# Varying an antibody Fv against a staphylococcal SH3 domain-containing protein

Target, an SH3 domain-containing protein from Staphylococcus: MQVWKEGPFRIKGNEAGKLQPGTTINYDEVMLQDGHVWVGYDSFEGERLYLPVREWNGVAPPNHGVGYL

Starting Fv: VH: QVQLVQSGAEVKKPGASVKVSCKASGYTSTGDTIHWVRQAPGQGLEWIGKINPEDDETHFNQKFEDRATLTVDRSTSTVYMELSSLRSEDTAVYYCAKYTISHKVYWGQGTTVTVSS VL: DIQMTQSPSSLSASVGDRVTITCRTSGNINNRLAWYQQKPGKAPKLLIYNAKNLQDAVPSRFSGSGSGTDYTLTISSLQPEDFATYYCQHVTTTSSTFGGGTKVEIK

The site spanned target strands and loops. Heavy-chain CDR-H1 lay along target Ala16 to Gln20, CDR-H3 reached Leu19, Ile25 and Tyr41, and both antibody chains surrounded target Phe44 and Glu45. Numbering is sequential along each chain.

All structures and binding effects were computed, not measured. Each round was compared with the parent sequence, the best design up to that point.

## Round 1: heavy-chain His35 to Leu, light-chain Arg32 to Glu

With these mutations, the Fv was predicted to grip the target far worse. His35 had hydrogen-bonded to target Glu45, and Arg32 to the Gly46 backbone. Neither replacement side chain could donate such a bond, but the variant could not be placed reliably, leaving the cause uncertain.

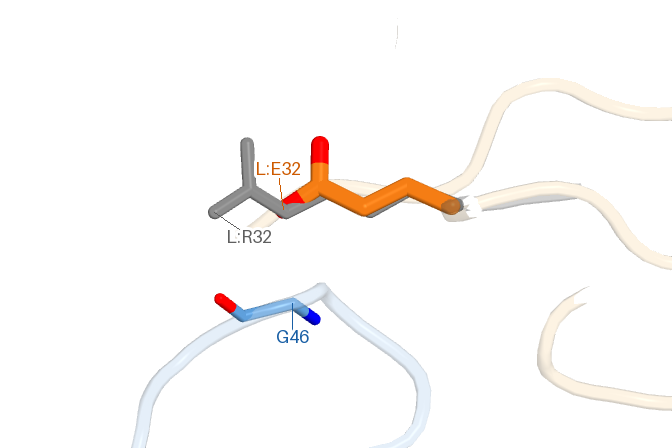
Light-chain Arg32 to Glu, laid onto the parent's pose near target Gly46, with the old side chain gray, the new one orange and the target blue. The close-ups each come from a single predicted structure, whose polar contacts are dashed; the text goes by what most predictions agree on, which may be fewer bonds.

## Round 2: heavy-chain Ser29 to Arg and Tyr99 to Leu

The predicted consequence of this pair was weakened binding. Arg29, like serine, only grazed the target. Leu99 still lay against target Phe44, although without an aromatic ring, and heavy-chain His103 lost contact with target Ile25. Either mutation could have been responsible.

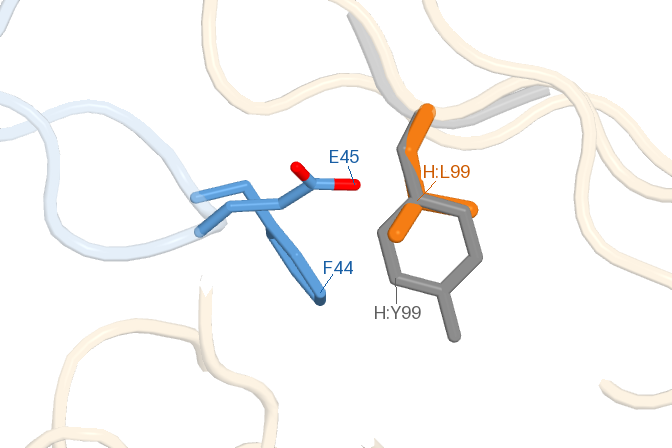
Heavy-chain Tyr99 to Leu beside target Phe44 and Glu45.

## Round 3: heavy-chain Tyr27 to Thr and Ser29 to Asp

Once these mutations went in, the parent sequence was outperformed in predicted binding. Thr27, like tyrosine, just brushed target Gln20. Asp29, however, settled against target Leu19 and Gln20 and hydrogen-bonded to the Gln20 backbone, while heavy-chain Thr30 gained a backbone-to-backbone bond with target Lys18. The pair apparently seated CDR-H1 more closely, and both were carried forward.

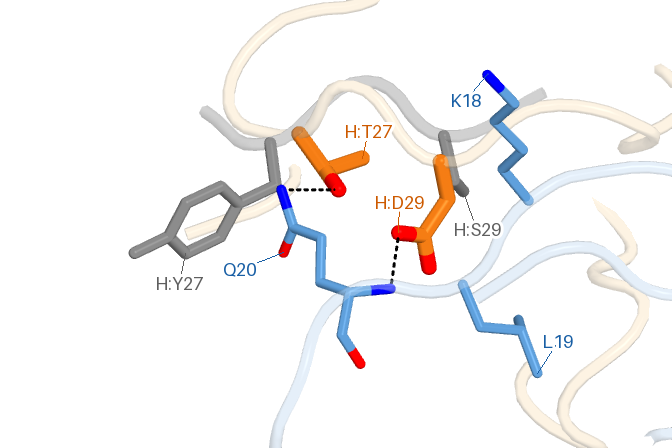
Heavy-chain Tyr27 to Thr and Ser29 to Asp beside target Lys18, Leu19 and Gln20.

## Round 4: heavy-chain Thr30 to Ala, light-chain Thr92 to Phe

With these mutations, the modelled grip was worse. Ala30 lost threonine's hydrogen bonding to the target Lys18 backbone, while Phe92 remained marginal to target Glu45. The missing hydroxyl was a plausible cause, though it was not tested alone.

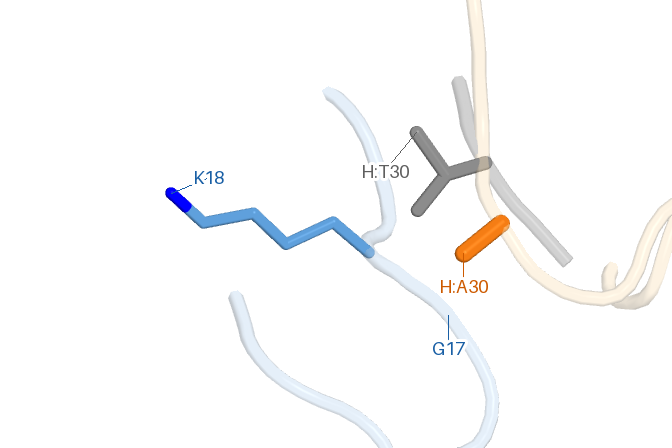
Heavy-chain Thr30 to Ala beside target Gly17 and Lys18.

## Round 5: heavy-chain Asp29 to Lys and Gly31 to Ile

The computed consequence was weakened binding. Ile31 gained packing against target Ala16 and Leu49 and a backbone bond to Ala16. But Lys29 gave up aspartate's hold on target Leu19 and Gln20, and heavy-chain Thr30 switched from target Lys18 to Ala16, suggesting that the loop had slipped.

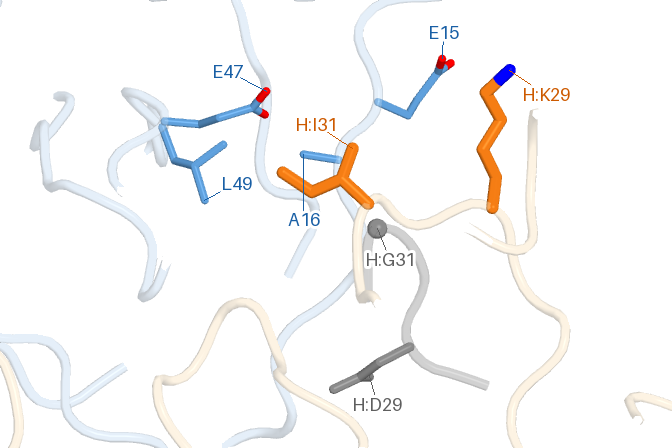
Heavy-chain Asp29 to Lys and Gly31 to Ile near target Ala16 and Leu49, with the parent laid onto the new pose.

## Round 6: heavy-chain Thr33 to Asn, light-chain Gln89 to Met

With these in place, the parent sequence was roughly matched in predicted binding. Asn33 preserved threonine's hydrogen bond to target Glu45. Met89 pressed against target Phe44, which glutamine had only skimmed, without evident net benefit. Neither was kept.

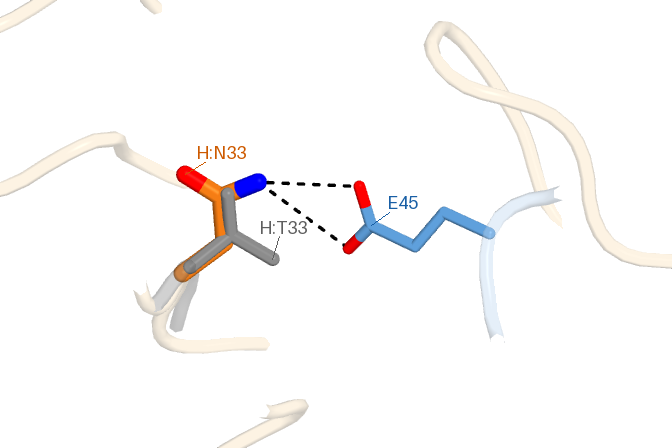
Heavy-chain Thr33 to Asn beside target Glu45.

## Round 7: heavy-chain Gly31 to Leu

With Leu31, the Fv was expected to grip far worse. Leucine packed against target Ala16, which glycine had scarcely reached, but heavy-chain Thr28 and Asp29 lost their hydrogen bonds to target Gln20. As with isoleucine, bulk here seemed to dislodge the neighbouring residues.

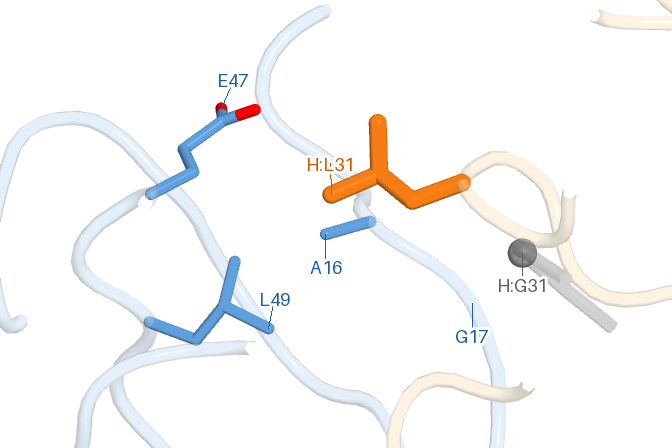
Heavy-chain Gly31 to Leu beside target Ala16, Gly17 and Leu49.

## Round 8: heavy-chain Thr30 to Tyr

The modelled consequence of Tyr30 was weakened binding. Tyrosine lay on target Gly17 and Lys18 and hydrogen-bonded to Gln2, but forfeited threonine's bonding to the Lys18 backbone. Since alanine had lost it too, a hydroxyl close to the main chain probably mattered.

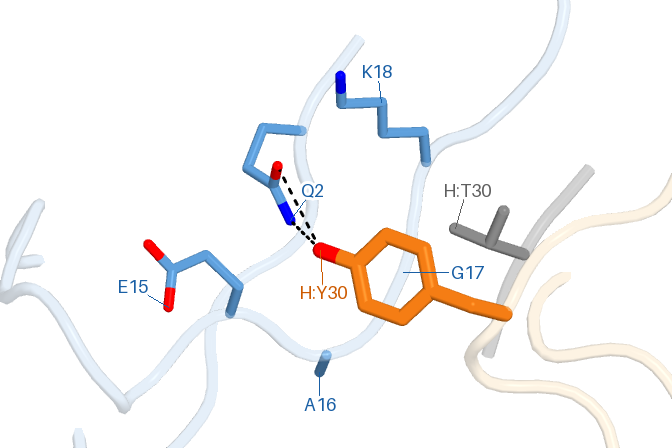
Heavy-chain Thr30 to Tyr beside target Gln2, Gly17 and Lys18.

## Round 9: heavy-chain Ser102 to Phe

Against Phe102, the parent sequence was predicted to be the better binder. The ring packed on target Leu19 and Thr23, where serine had made only glancing contact, but heavy-chain His103 came away from target Ile25. The larger residue may have crowded CDR-H3.

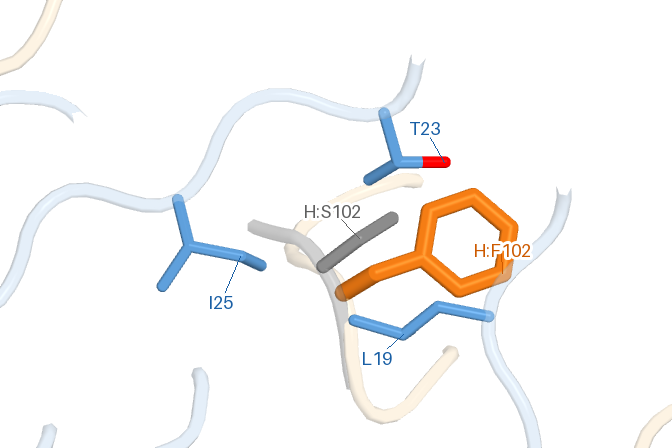
Heavy-chain Ser102 to Phe beside target Leu19, Thr23 and Ile25.

## Round 10: light-chain Tyr49 to Trp

With Trp49, the predicted grip was about the same. At this framework position, either aromatic side chain rested against target Asn26 and Phe44, so the larger ring added no new partner. Tyrosine stayed.

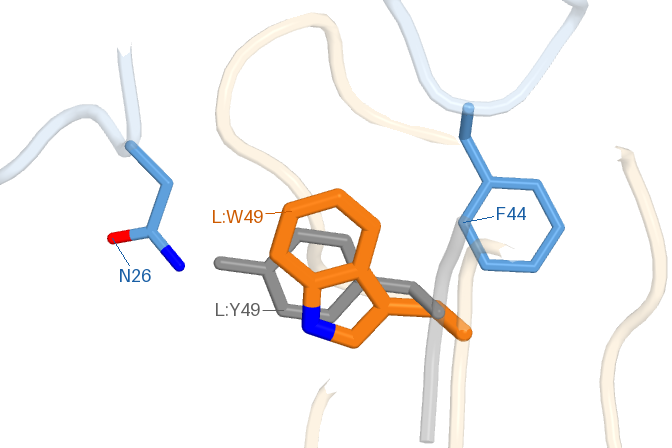
Light-chain Tyr49 to Trp beside target Asn26 and Phe44.

## Round 11: heavy-chain His35 to Asn

The predicted consequence of Asn35 was greatly strengthened binding. Asparagine made no lasting target contact, and hydrogen bonds to target Glu45 from His35, heavy-chain Thr33 and light-chain Thr93 disappeared. In exchange, heavy-chain Tyr99 packed against Glu45, Ser102 formed a backbone-to-backbone bond with target Phe44, and His103 bonded to the target Asp42 backbone.

A smaller, still polar residue may have let CDR-H3 settle more favorably. Leucine had fared very differently here, though alongside another mutation. Asn35 was carried forward.

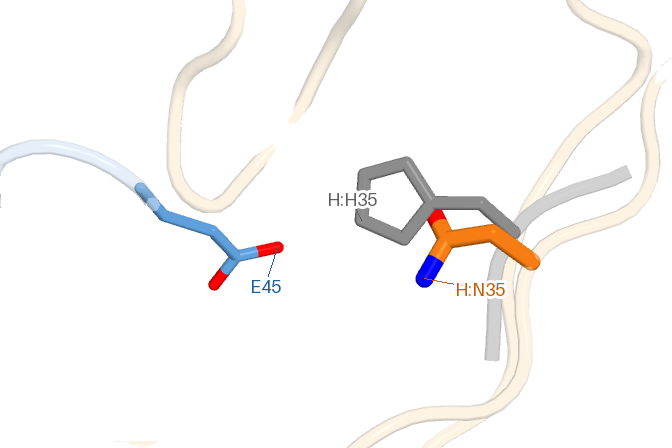
Heavy-chain His35 to Asn near target Glu45.

## Round 12: heavy-chain Tyr99 to Arg and Ser102 to Glu

Against this pair, the parent sequence was by far the better predicted binder. Tyr99 had packed against target Phe44 and Glu45, and Ser102 had bonded to the Phe44 backbone. No dependable model of the new complex emerged; burying charges near these nonpolar surfaces may have been costly.

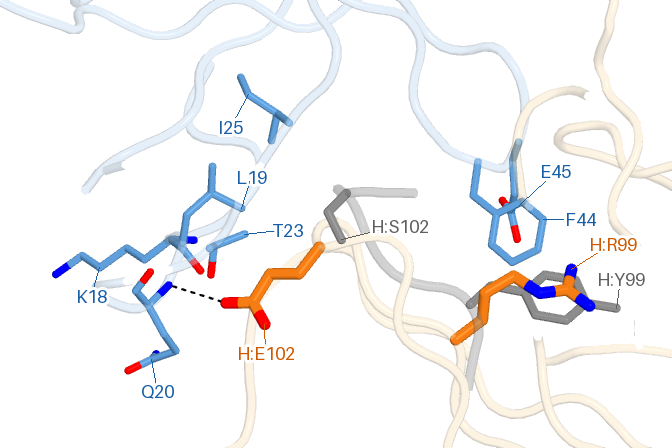
Heavy-chain Tyr99 to Arg and Ser102 to Glu near target Leu19, Ile25, Phe44 and Glu45.

## Round 13: light-chain Asn30 to Lys and Ala34 to Val

With these mutations, the Fv was predicted to grip better. Position 30 had no persistent contact before or after. Val34, like alanine, met target Phe44, perhaps filling the space more snugly, while light-chain Tyr49 left that ring. Light-chain Arg32 gained a hydrogen bond to the target Glu45 backbone. Both mutations were carried forward, their contributions unresolved.

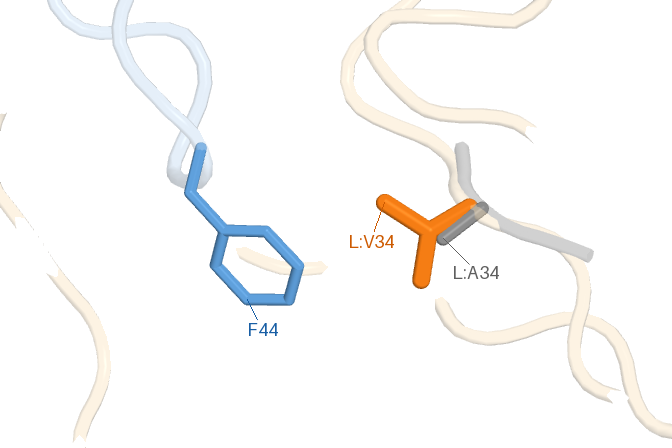
Light-chain Ala34 to Val beside target Phe44.

## Round 14: heavy-chain Thr100 to Asn and Lys104 to Arg

The expected consequence was weakened binding. Position 100 stayed peripheral, while Arg104, unlike lysine, hydrogen-bonded to target Thr24. However, heavy-chain Ser102 and His103 lost their bonds to the target Phe44 and Asp42 backbones, which apparently outweighed the gain.

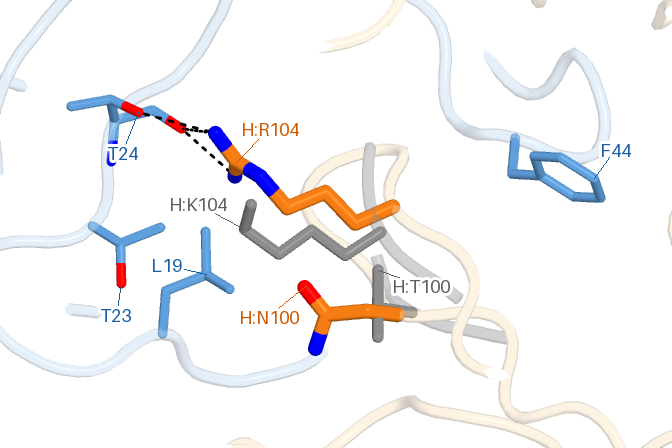
Heavy-chain Thr100 to Asn and Lys104 to Arg near target Leu19, Thr24 and Phe44.

## Round 15: heavy-chain Ile101 to Gly

Against Gly101, the parent sequence remained the better binder in the model. Glycine kept the backbone hydrogen bond to target Tyr41 but vacated the hydrophobic patch of Val3, Gly17, Leu19 and Leu49. That lost packing was the likely cost.

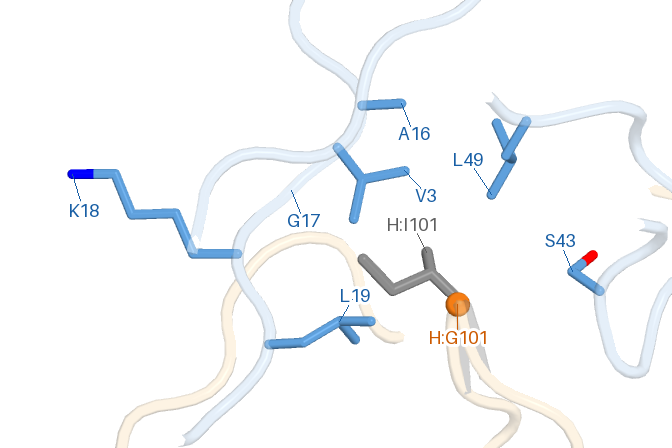
Heavy-chain Ile101 to Gly beside target Val3, Gly17, Leu19 and Leu49.

## Round 16: light-chain Val91 to Tyr

With Tyr91, the computed grip was worse. Tyrosine contacted target Phe44 and Glu45 as valine had, but heavy-chain Tyr99 lost Glu45 and Ser102 lost its bond to Phe44. The ring probably disturbed the fit of CDR-H3.

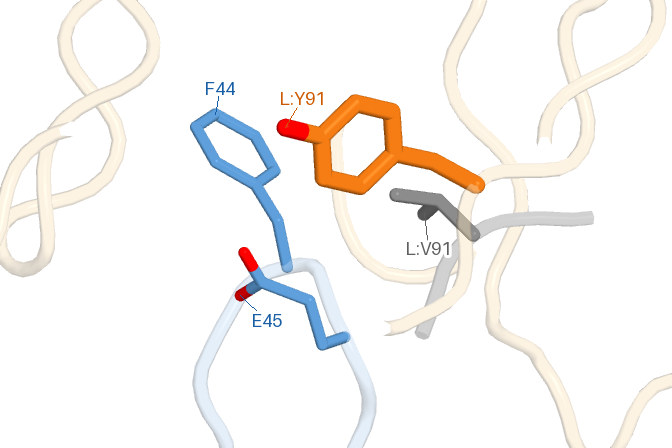
Light-chain Val91 to Tyr beside target Phe44 and Glu45.

## Round 17: light-chain Thr92 to Ser

The predicted consequence of Ser92 was preserved binding. Both small hydroxyl residues hardly reached target Glu45, and light-chain Arg32 lost its bond to that residue's backbone without apparent penalty. Threonine stayed.

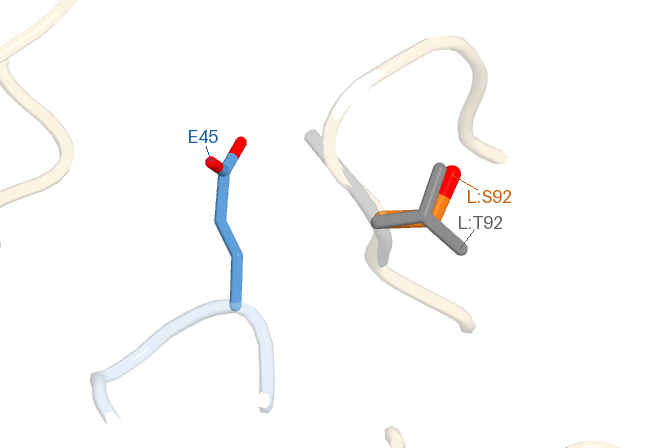
Light-chain Thr92 to Ser near target Glu45.

## The resulting Fv

The best design came from round 13 and was predicted to bind far better than the starting Fv, with a confidently modelled interface. It carried heavy-chain Thr27, Asp29 and Asn35 and light-chain Lys30 and Val34.

Final sequence: VH: QVQLVQSGAEVKKPGASVKVSCKASGTTDTGDTINWVRQAPGQGLEWIGKINPEDDETHFNQKFEDRATLTVDRSTSTVYMELSSLRSEDTAVYYCAKYTISHKVYWGQGTTVTVSS VL: DIQMTQSPSSLSASVGDRVTITCRTSGNIKNRLVWYQQKPGKAPKLLIYNAKNLQDAVPSRFSGSGSGTDYTLTISSLQPEDFATYYCQHVTTTSSTFGGGTKVEIK

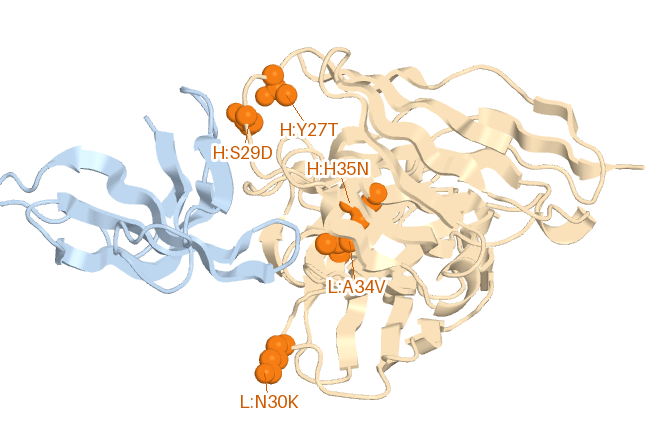
The final complex, with the target pale blue, the Fv pale orange and the mutated side chains as orange spheres.

## What this target wants from a binder

Along target Lys18 to Gln20, the predictions favored short hydrogen-bonding side chains, heavy-chain Asp29 and Thr30, followed by Gly31. In CDR-H3, they favored hydrophobic Ile101 against target Val3, Leu19 and Leu49, with a small Ser102 beside it. His103, never mutated, engaged target Ile25, Asn26, Tyr41 and Asp42.

Around target Phe44, they favored aromatic heavy-chain Tyr99 and compact, nonpolar light-chain Val34 and Val91. Target Glu45 kept its salt bridge with heavy-chain Lys50, also unmutated, while heavy-chain position 35 did best with a small polar residue and no direct bond.

The predictions disfavored bulk at heavy-chain 30, 31 and 102 and light-chain 91. Less certainly, because the mutations came in pairs, they disfavored positive charge at heavy-chain 29, charges at heavy-chain 99 and 102, and an acid at light-chain 32. New contacts seldom paid when they displaced existing hydrogen bonds to the target backbone.